# Reshaping a nanobody against an Xcc1710-like protein

The target was an Xcc1710-like domain-containing protein from Pseudomonadota, and the sequence used may represent just one domain of it.

Target sequence: MKLTLETSAANLISAWEPDAIRVGKNWLRGHLILSSQHIIRDWAVTAPEALQAHDLKPAIDLGPKIILLGTGNRMVLPDINLMTELASQGIGLEIMDTPAACRTYNVLIHEYRDVVAALFIG

The binder was a nanobody, numbered here sequentially along its chain rather than by an antibody scheme.

Starting nanobody: QVQLVESGGGLVQAEGSLRLSCLVSGDTSGIIIMGWYRQAPGKQREFVARIILRYIIDYADSVRGRFTISKDNSKKTLYLQMGSLQPEDTAVYYCRLRSFGEYWGQGTQVTVSS

A model of the two together, with the target as the first chain:
């Protein structure tokens, strides 16, 4: 297989801890949305259980085919209607704890650029 | 450790069909991507189809509408149903799995005669 490697221009998560992730050389705190070309800081959400589709509008507006939702340091299921609402817009929502989302994001962004991570951090 | 074994390749006439199978053995936890790639003689290996995470499916434009990827978790098997085959589909087809590591099968030859 031949993959086009574009890591020099893409945001990659180089490290993660319970209260922070590192993108490039910068440690970032607080909930955030991340794509290959954009970082949206200070994502104004409180808890994954309470997440609504409108909270994901900044991620949706980046035009992804996949949103990875990292629910923090443990797996939490949001409202069941959230997956259906995103699917109606042609977007697959994948839910996991934030460490798994970071690892999954890096694998996908290396090979597939239509992924956005929406991460609860801390 | 993960091992991948492809089967189902062979010789088929144009407009024919084949189904490829990829048996997955070993630790399948943490799978992110399962997919099919192919390599024609003298060409670079290219993407054909993949399943991302549980059910997100992506196809190369050249096979969209003709090929169908699927999996059967109980049999630990990834499938590629190939329809409307053309001579340009002739290649060695490889199964690929990506988790923490990256794993490839040995390949199975598909030859489409006109």
């Amino acid at each position: 297989m031949k993959l086009t490697l574009e890591t020099s221009a893409a945001n990659l998560i180089s490290a993660w801890e319970p209260d922070a992730i590192r993108v490039g050389k910068n440690w970032l705190r607080g909930h955030l949305i991340l794509s290959s070309q954009h970082i949206i800081r200070d994502w104004a959400v409180t808890a994954p259980e309470a997440l609504q589709a409108h909270d994901l509008k900044p991620a949706i507006d980046l035009g992804p085919k996949i949103i990875l939702l990292g629910t923090g340091n443990r797996m939490v299921l949001p409202d069941i209607n959230l997956m259906t609402e995103l699917a109606s817009q042609g977007i697959g929502l994948e839910i996991m704890d934030t460490p798994a989302a970071c690892r999954t994001y890096n694998v996908l962004i290396h090979e597939y650029r239509d992924v956005v991570a929406a991460l609860f951090i801390g | 450790q993960v091992q991948l074994v492809e089967s189902g390749g062979g010789l088929v006439q144009a407009e024919g069909s084949l189904r490829l199978s990829c048996l997955v053995s070993g630790d399948t936890s943490g799978i992110i991507i399962m997919g099919w790639y192919r390599q024609a003689p003298g060409k670079q290996r290219e993407f054909v189809a993949r399943i991302i995470l549980r059910y997100i499916i992506d196809y190369a434009d050249s096979v969209r509408g003709r090929f169908t990827i699927s999996k059967d978790n109980s049999k630990k098997t990834l499938y590629l149903q190939m329809g409307s085959l053309q001579p340009e589909d002739t290649a060695v087809y490889y199964c690929r799995l990506r988790s923490f590591g990256e794993y490839w099968g040995q390949g199975t030859q598909v030859t489409v005669s006109s």

The target's site combined a helical surface, including R103, T104, V107, L108 and E111, with strand residues such as I66, G92 and E94 and the loop residues K65 and Y112. It offered a largely hydrophobic patch bordered by charged groups.

All structures and changes in binding described here came from computer prediction, with nothing measured at the bench. Each variant was compared with the parent sequence, meaning the best design up to that point.

## I52->L, L53->K and D58->A

With these three CDR2 swaps, the modelled interaction got weaker. In the parent, I52 nestled against the target's I66, L108 and Y112, L53 lay against E94 and T104, and D58 grazed Y112.

The variant could not be placed reliably, so its contacts were unknown. Leucine branches at a different carbon from isoleucine, and lysine brings a charge that is costly to bury. Either might have disturbed the fit.

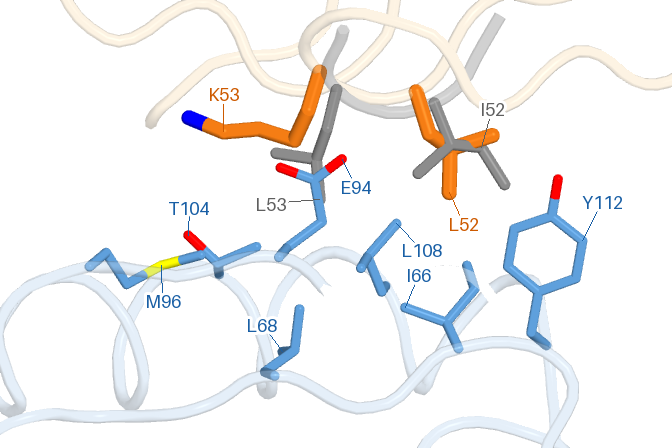
Swaps I52->L and L53->K near target I66, E94, T104, L108 and Y112, with old side chains in gray, new ones in orange and target residues in blue. In every panel, a dashed line is a polar contact in that particular model; only those that persist from model to model count as bonds in the text.

## I52->R and R98->E

Predicted affinity was far lower for this pair, and the binding position was uncertain. Arginine put a long, charged side chain where I52 had met a hydrophobic patch. In CDR3, R98 had rested on the target's V107 and formed a salt bridge with E111, which glutamate would be expected to repel. Both swaps plausibly hurt.

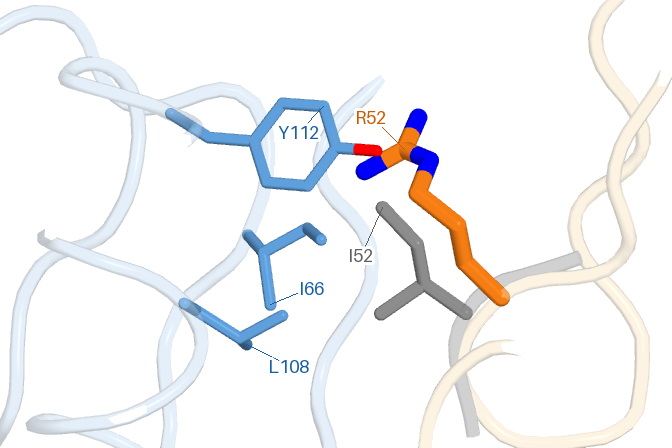
The I52->R swap beside target I66, L108 and Y112.

## I52->S and D58->N

These swaps were predicted to be severely damaging, and no dependable arrangement of the complex emerged. Serine is small and polar, so it probably could not cover the target's I66, L108 and Y112 as I52 had. Asparagine kept the size of D58 but removed its charge near the target's Y112, with an effect that could not be separated out.

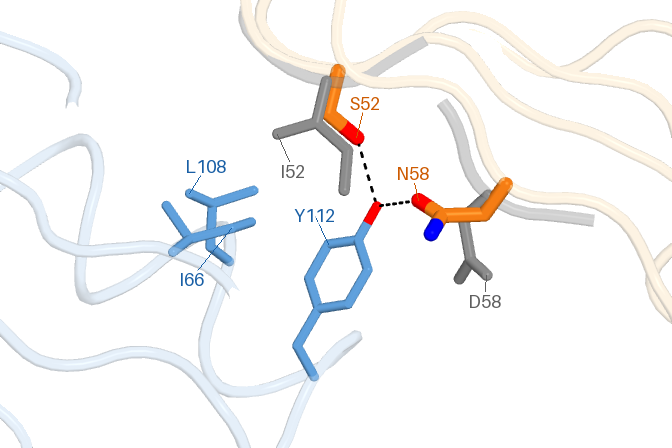
Swaps I52->S and D58->N with target I66, L108 and Y112.

## I32->Y and L53->Y

The modelled interaction became much weaker with two tyrosines. I32, in CDR1, had sat against the target's T104, V107 and L108, while L53 shared T104 and reached E94. Bulky rings may have crowded this closely fitted surface, though the variant's placement was too uncertain to show a clash.

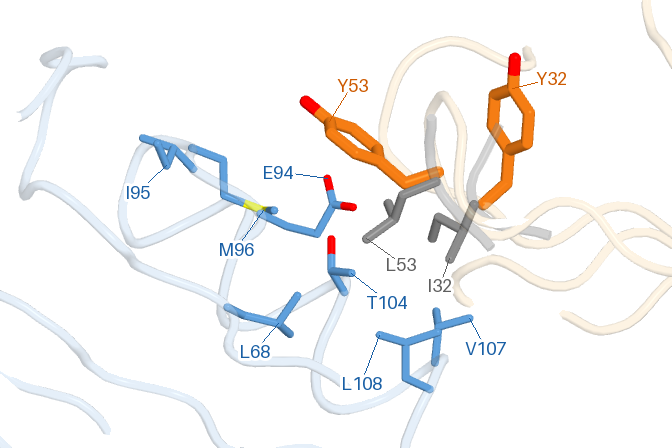
Swaps I32->Y and L53->Y near target E94, T104, V107 and L108.

## I31->T and Y55->S

This pair was predicted to be advantageous and became the new parent sequence. Position 31 had no persistent contact with the target before or after. Y55 had only brushed the target's M83, L93 and E94, and serine made no lasting contact in its place.

The contacts therefore did not explain the gain. Smaller, polar side chains might have helped the loops settle, but neither swap was tested alone.

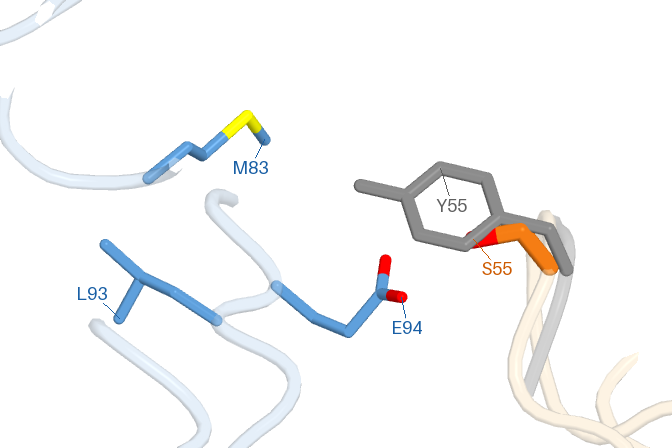
The Y55->S swap near target M83, L93 and E94.

## I52->P, S55->D and F100->W

Predicted affinity fell sharply, and the nanobody had no well-defined position on the target. Proline removed the hydrophobic reach of I52 and would constrain the CDR2 backbone. Aspartate added negative charge at position 55, which made no regular contact but lay near the target's acidic E94. Tryptophan enlarged the ring that had leaned on the target's R103. Any of these could have contributed.

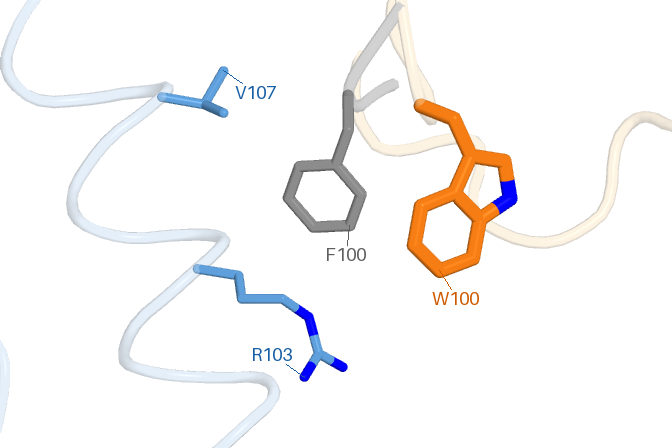
The F100->W swap with target R103 and V107, shown with the variant laid onto the earlier design's pose.

## L53->G and F100->W

This combination was also predicted to be highly damaging, with no trustworthy binding position. Glycine removed the side chain that had touched the target's E94 and T104, and it may have loosened the loop. Tryptophan again replaced the phenylalanine beside the target's R103, but because it never appeared alone, its own effect stayed unknown.

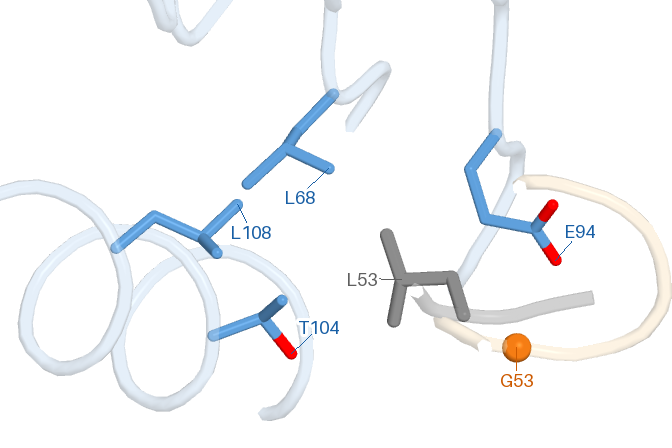
The L53->G swap near target L68, E94, T104 and L108.

## F100->Y and G101->S

These CDR3 swaps were predicted to be tolerated, with essentially no change, and the parent was kept. Tyrosine lay against the target's R103 just as phenylalanine had, consistent with either ring suiting arginine's flat, charged end. Position 101 stayed out of regular contact as glycine or serine.

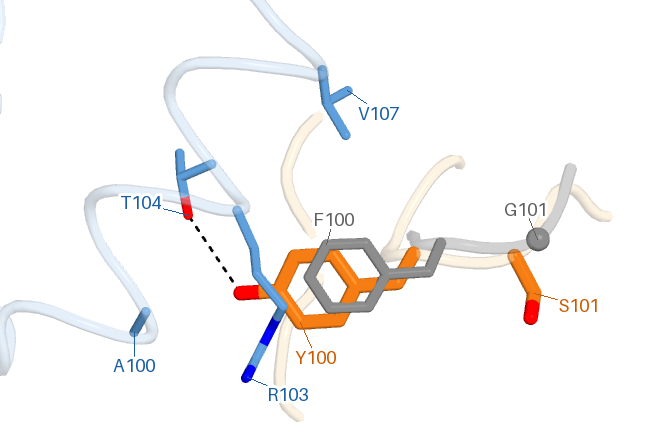
Swaps F100->Y and G101->S near target A100, R103, T104 and V107.

## R50->T, R54->Y and D58->L

The modelled interaction was far weaker after these CDR2 swaps, and the variant's contacts could not be established. The original residues had only light contacts in this parent: R50 with the target's E111 and Y112, R54 with E94, and D58 with Y112. Losing both arginines may nevertheless have reduced attraction to the two target glutamates, since charges act beyond touching distance.

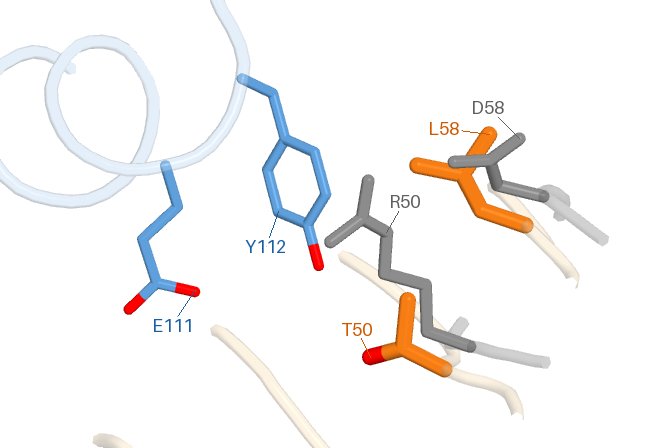
Swaps R50->T and D58->L beside target E111 and Y112.

## R96->E and R98->M

Predicted affinity was much lower with this pair. R96 had formed a salt bridge with the target's E111, and the replacement glutamate instead put a negative charge close to it. Methionine preserved the contact that R98 had made with the target's V107. Turning attraction into repulsion at position 96 was the likelier cause, although the second swap also removed a positive charge.

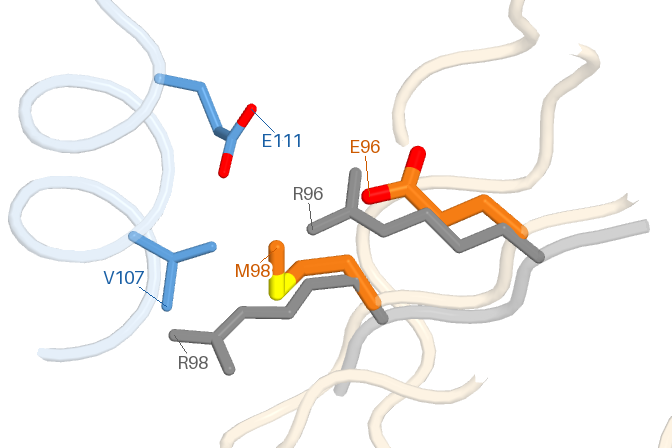
Swaps R96->E and R98->M with target V107 and E111.

## I52->V, S55->Y and S99->I

Together these swaps were predicted to be very damaging. Valine, one carbon shorter than isoleucine, still touched the target's I66 and L108 but no longer reached Y112. The restored tyrosine at position 55 made no sustained contact, and isoleucine at 99 lost serine's faint touch on the target's V107.

The missing Y112 contact suggested that length mattered at position 52. However, this variant also undid one of the earlier advantageous pair of swaps.

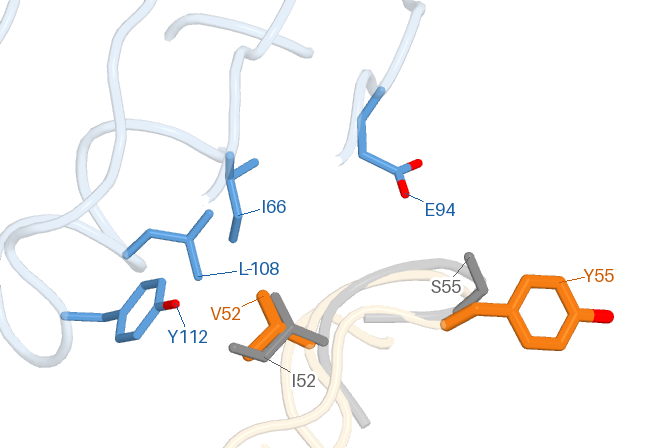
Swaps I52->V and S55->Y near target I66, E94, L108 and Y112.

## M34->L and G101->S

The modelled interaction got stronger, and both swaps entered the parent sequence. Neither position contacted the target consistently before or after, so the benefit was presumably indirect. Residue 34 typically points into a nanobody's core, where it can influence CDR1. G101->S had brought no gain alongside F100->Y, which hinted at a role for leucine without isolating it.

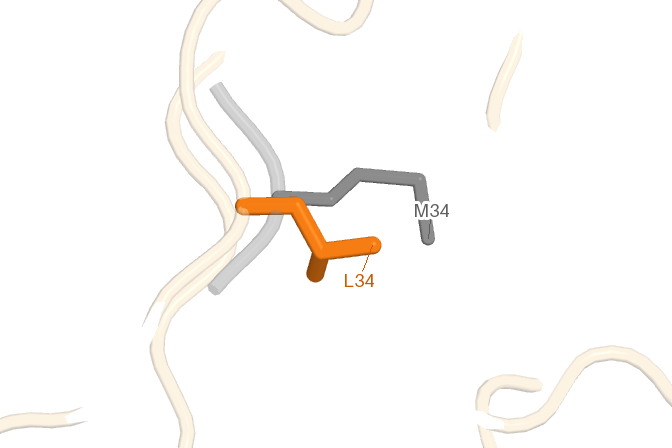
The M34->L swap, with no target residue close enough to be drawn.

## R50->Q, I52->L and R96->Q

Predicted affinity dropped steeply, and the complex could not be modelled with confidence. In the updated parent, R50 and R96 both formed salt bridges with the target's E111, and R50 also hydrogen-bonded to its backbone. Glutamine can donate hydrogen bonds but lacks the charge for such bridges. Leucine may have added to the loss by reshaping the I52 contact with the target's I66, L108 and Y112.

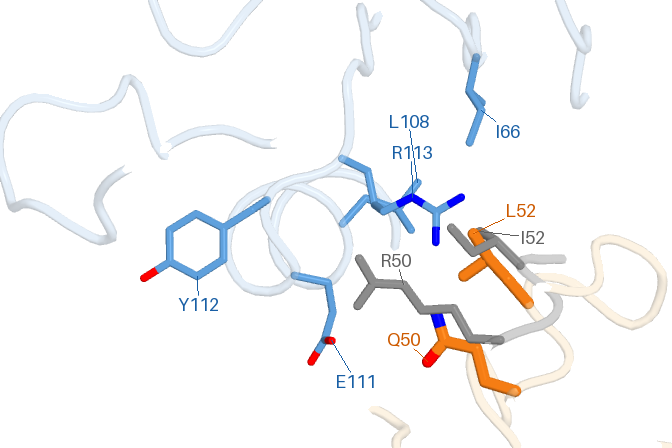
Swaps R50->Q and I52->L near target I66, L108, E111 and Y112.

## D58->Y and R96->H

This pair left the modelled interaction much weaker. Tyrosine kept the contact that D58 had made with the target's Y112. Histidine, shorter than arginine and mostly uncharged at neutral pH, lost the salt bridge to the target's E111. The nanobody's unchanged R50 also lost its hydrogen bond to the E111 backbone, so disruption around that glutamate was a plausible explanation.

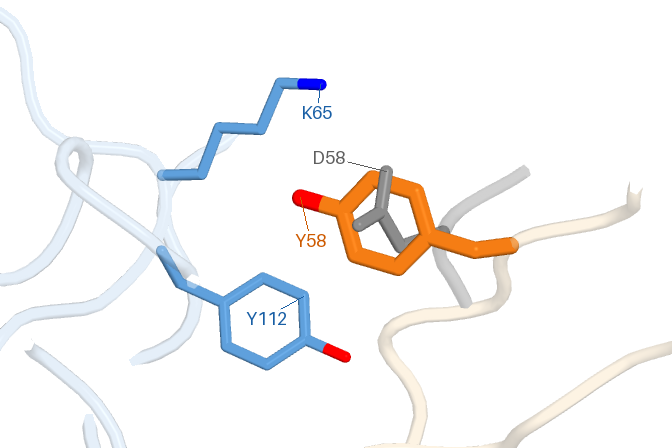
The D58->Y swap beside target K65 and Y112.

## I32->M and R54->Y

Predicted affinity was lower for this variant. Methionine retained the contacts of I32 with the target's T104 and V107 but lost L108, which the nanobody's L53 now touched. Tyrosine at 54 gave up arginine's packing and salt bridge with the target's E94 and gained nothing lasting. The new L53 contact apparently did not make up for these losses.

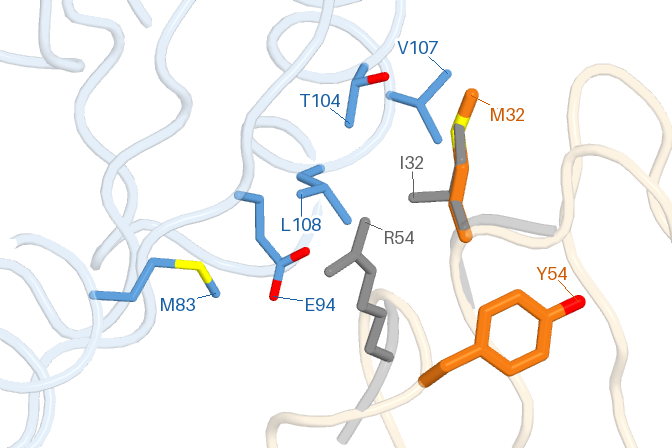
Swaps I32->M and R54->Y near target E94, T104, V107 and L108.

## I56->V, F100->Y and E102->D

These swaps were predicted to be advantageous and were carried forward. Valine kept the contact of I56 with the target's I66 and added K65. Tyrosine at 100 stayed against the target's R103 but gave up phenylalanine's contact with V107, while position 102 remained out of regular contact.

Elsewhere, the nanobody's R54 gained a backbone hydrogen bond to the target's E94, and S55 also hydrogen-bonded to E94. The smaller valine may have let CDR2 sit closer, though no single swap could be credited.

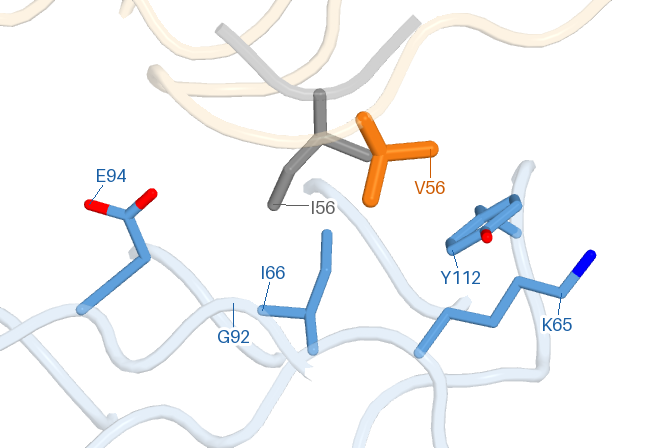
The I56->V swap near target K65, I66, G92, E94 and Y112.

## The resulting design

The best design overall carried I31->T, M34->L, Y55->S, I56->V, F100->Y, G101->S and E102->D. Its interface was modelled with confidence, and its predicted affinity was far higher than that of the starting nanobody.

Final nanobody: QVQLVESGGGLVQAEGSLRLSCLVSGDTSGTIILGWYRQAPGKQREFVARIILRSVIDYADSVRGRFTISKDNSKKTLYLQMGSLQPEDTAVYYCRLRSYSDYWGQGTQVTVSS

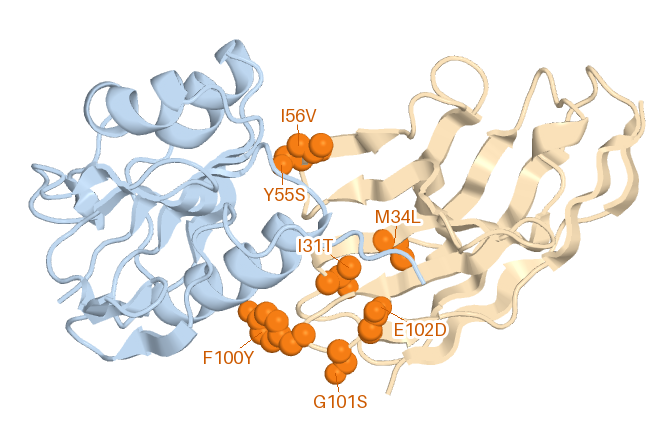
The whole final complex, with the target in pale blue, the nanobody in pale orange and side chains that differ from the start as orange spheres.

## What the target wanted from a binder

The predictions favored medium-sized aliphatic side chains at the center. The nanobody's I52 spanned the target's I66, L108 and Y112, while I32, I33 and L53 together covered T104, V107 and L108. Every variant that altered position 32, 52 or 53 fared worse, although always in company with other swaps.

They also favored positive charge facing the target's E111. The nanobody's R50 and R96 supplied salt bridges there, supported by a hydrogen bond from framework Y37. Nearby, the nanobody's R98 lay against the target's V107, and D58 against Y112. At the target's E94, the preferred design offered hydrogen bonds from the R54 backbone and a small, polar S55.

At the edges, valine at nanobody position 56 suited the target's K65 and I66, and phenylalanine or tyrosine at 100 suited R103. The predictions argued against charged, tiny or bulky replacements in the hydrophobic center, against losing the interface arginines, and against acidic side chains facing E111. The computed gains came from variants that preserved this center and adjusted the residues around it.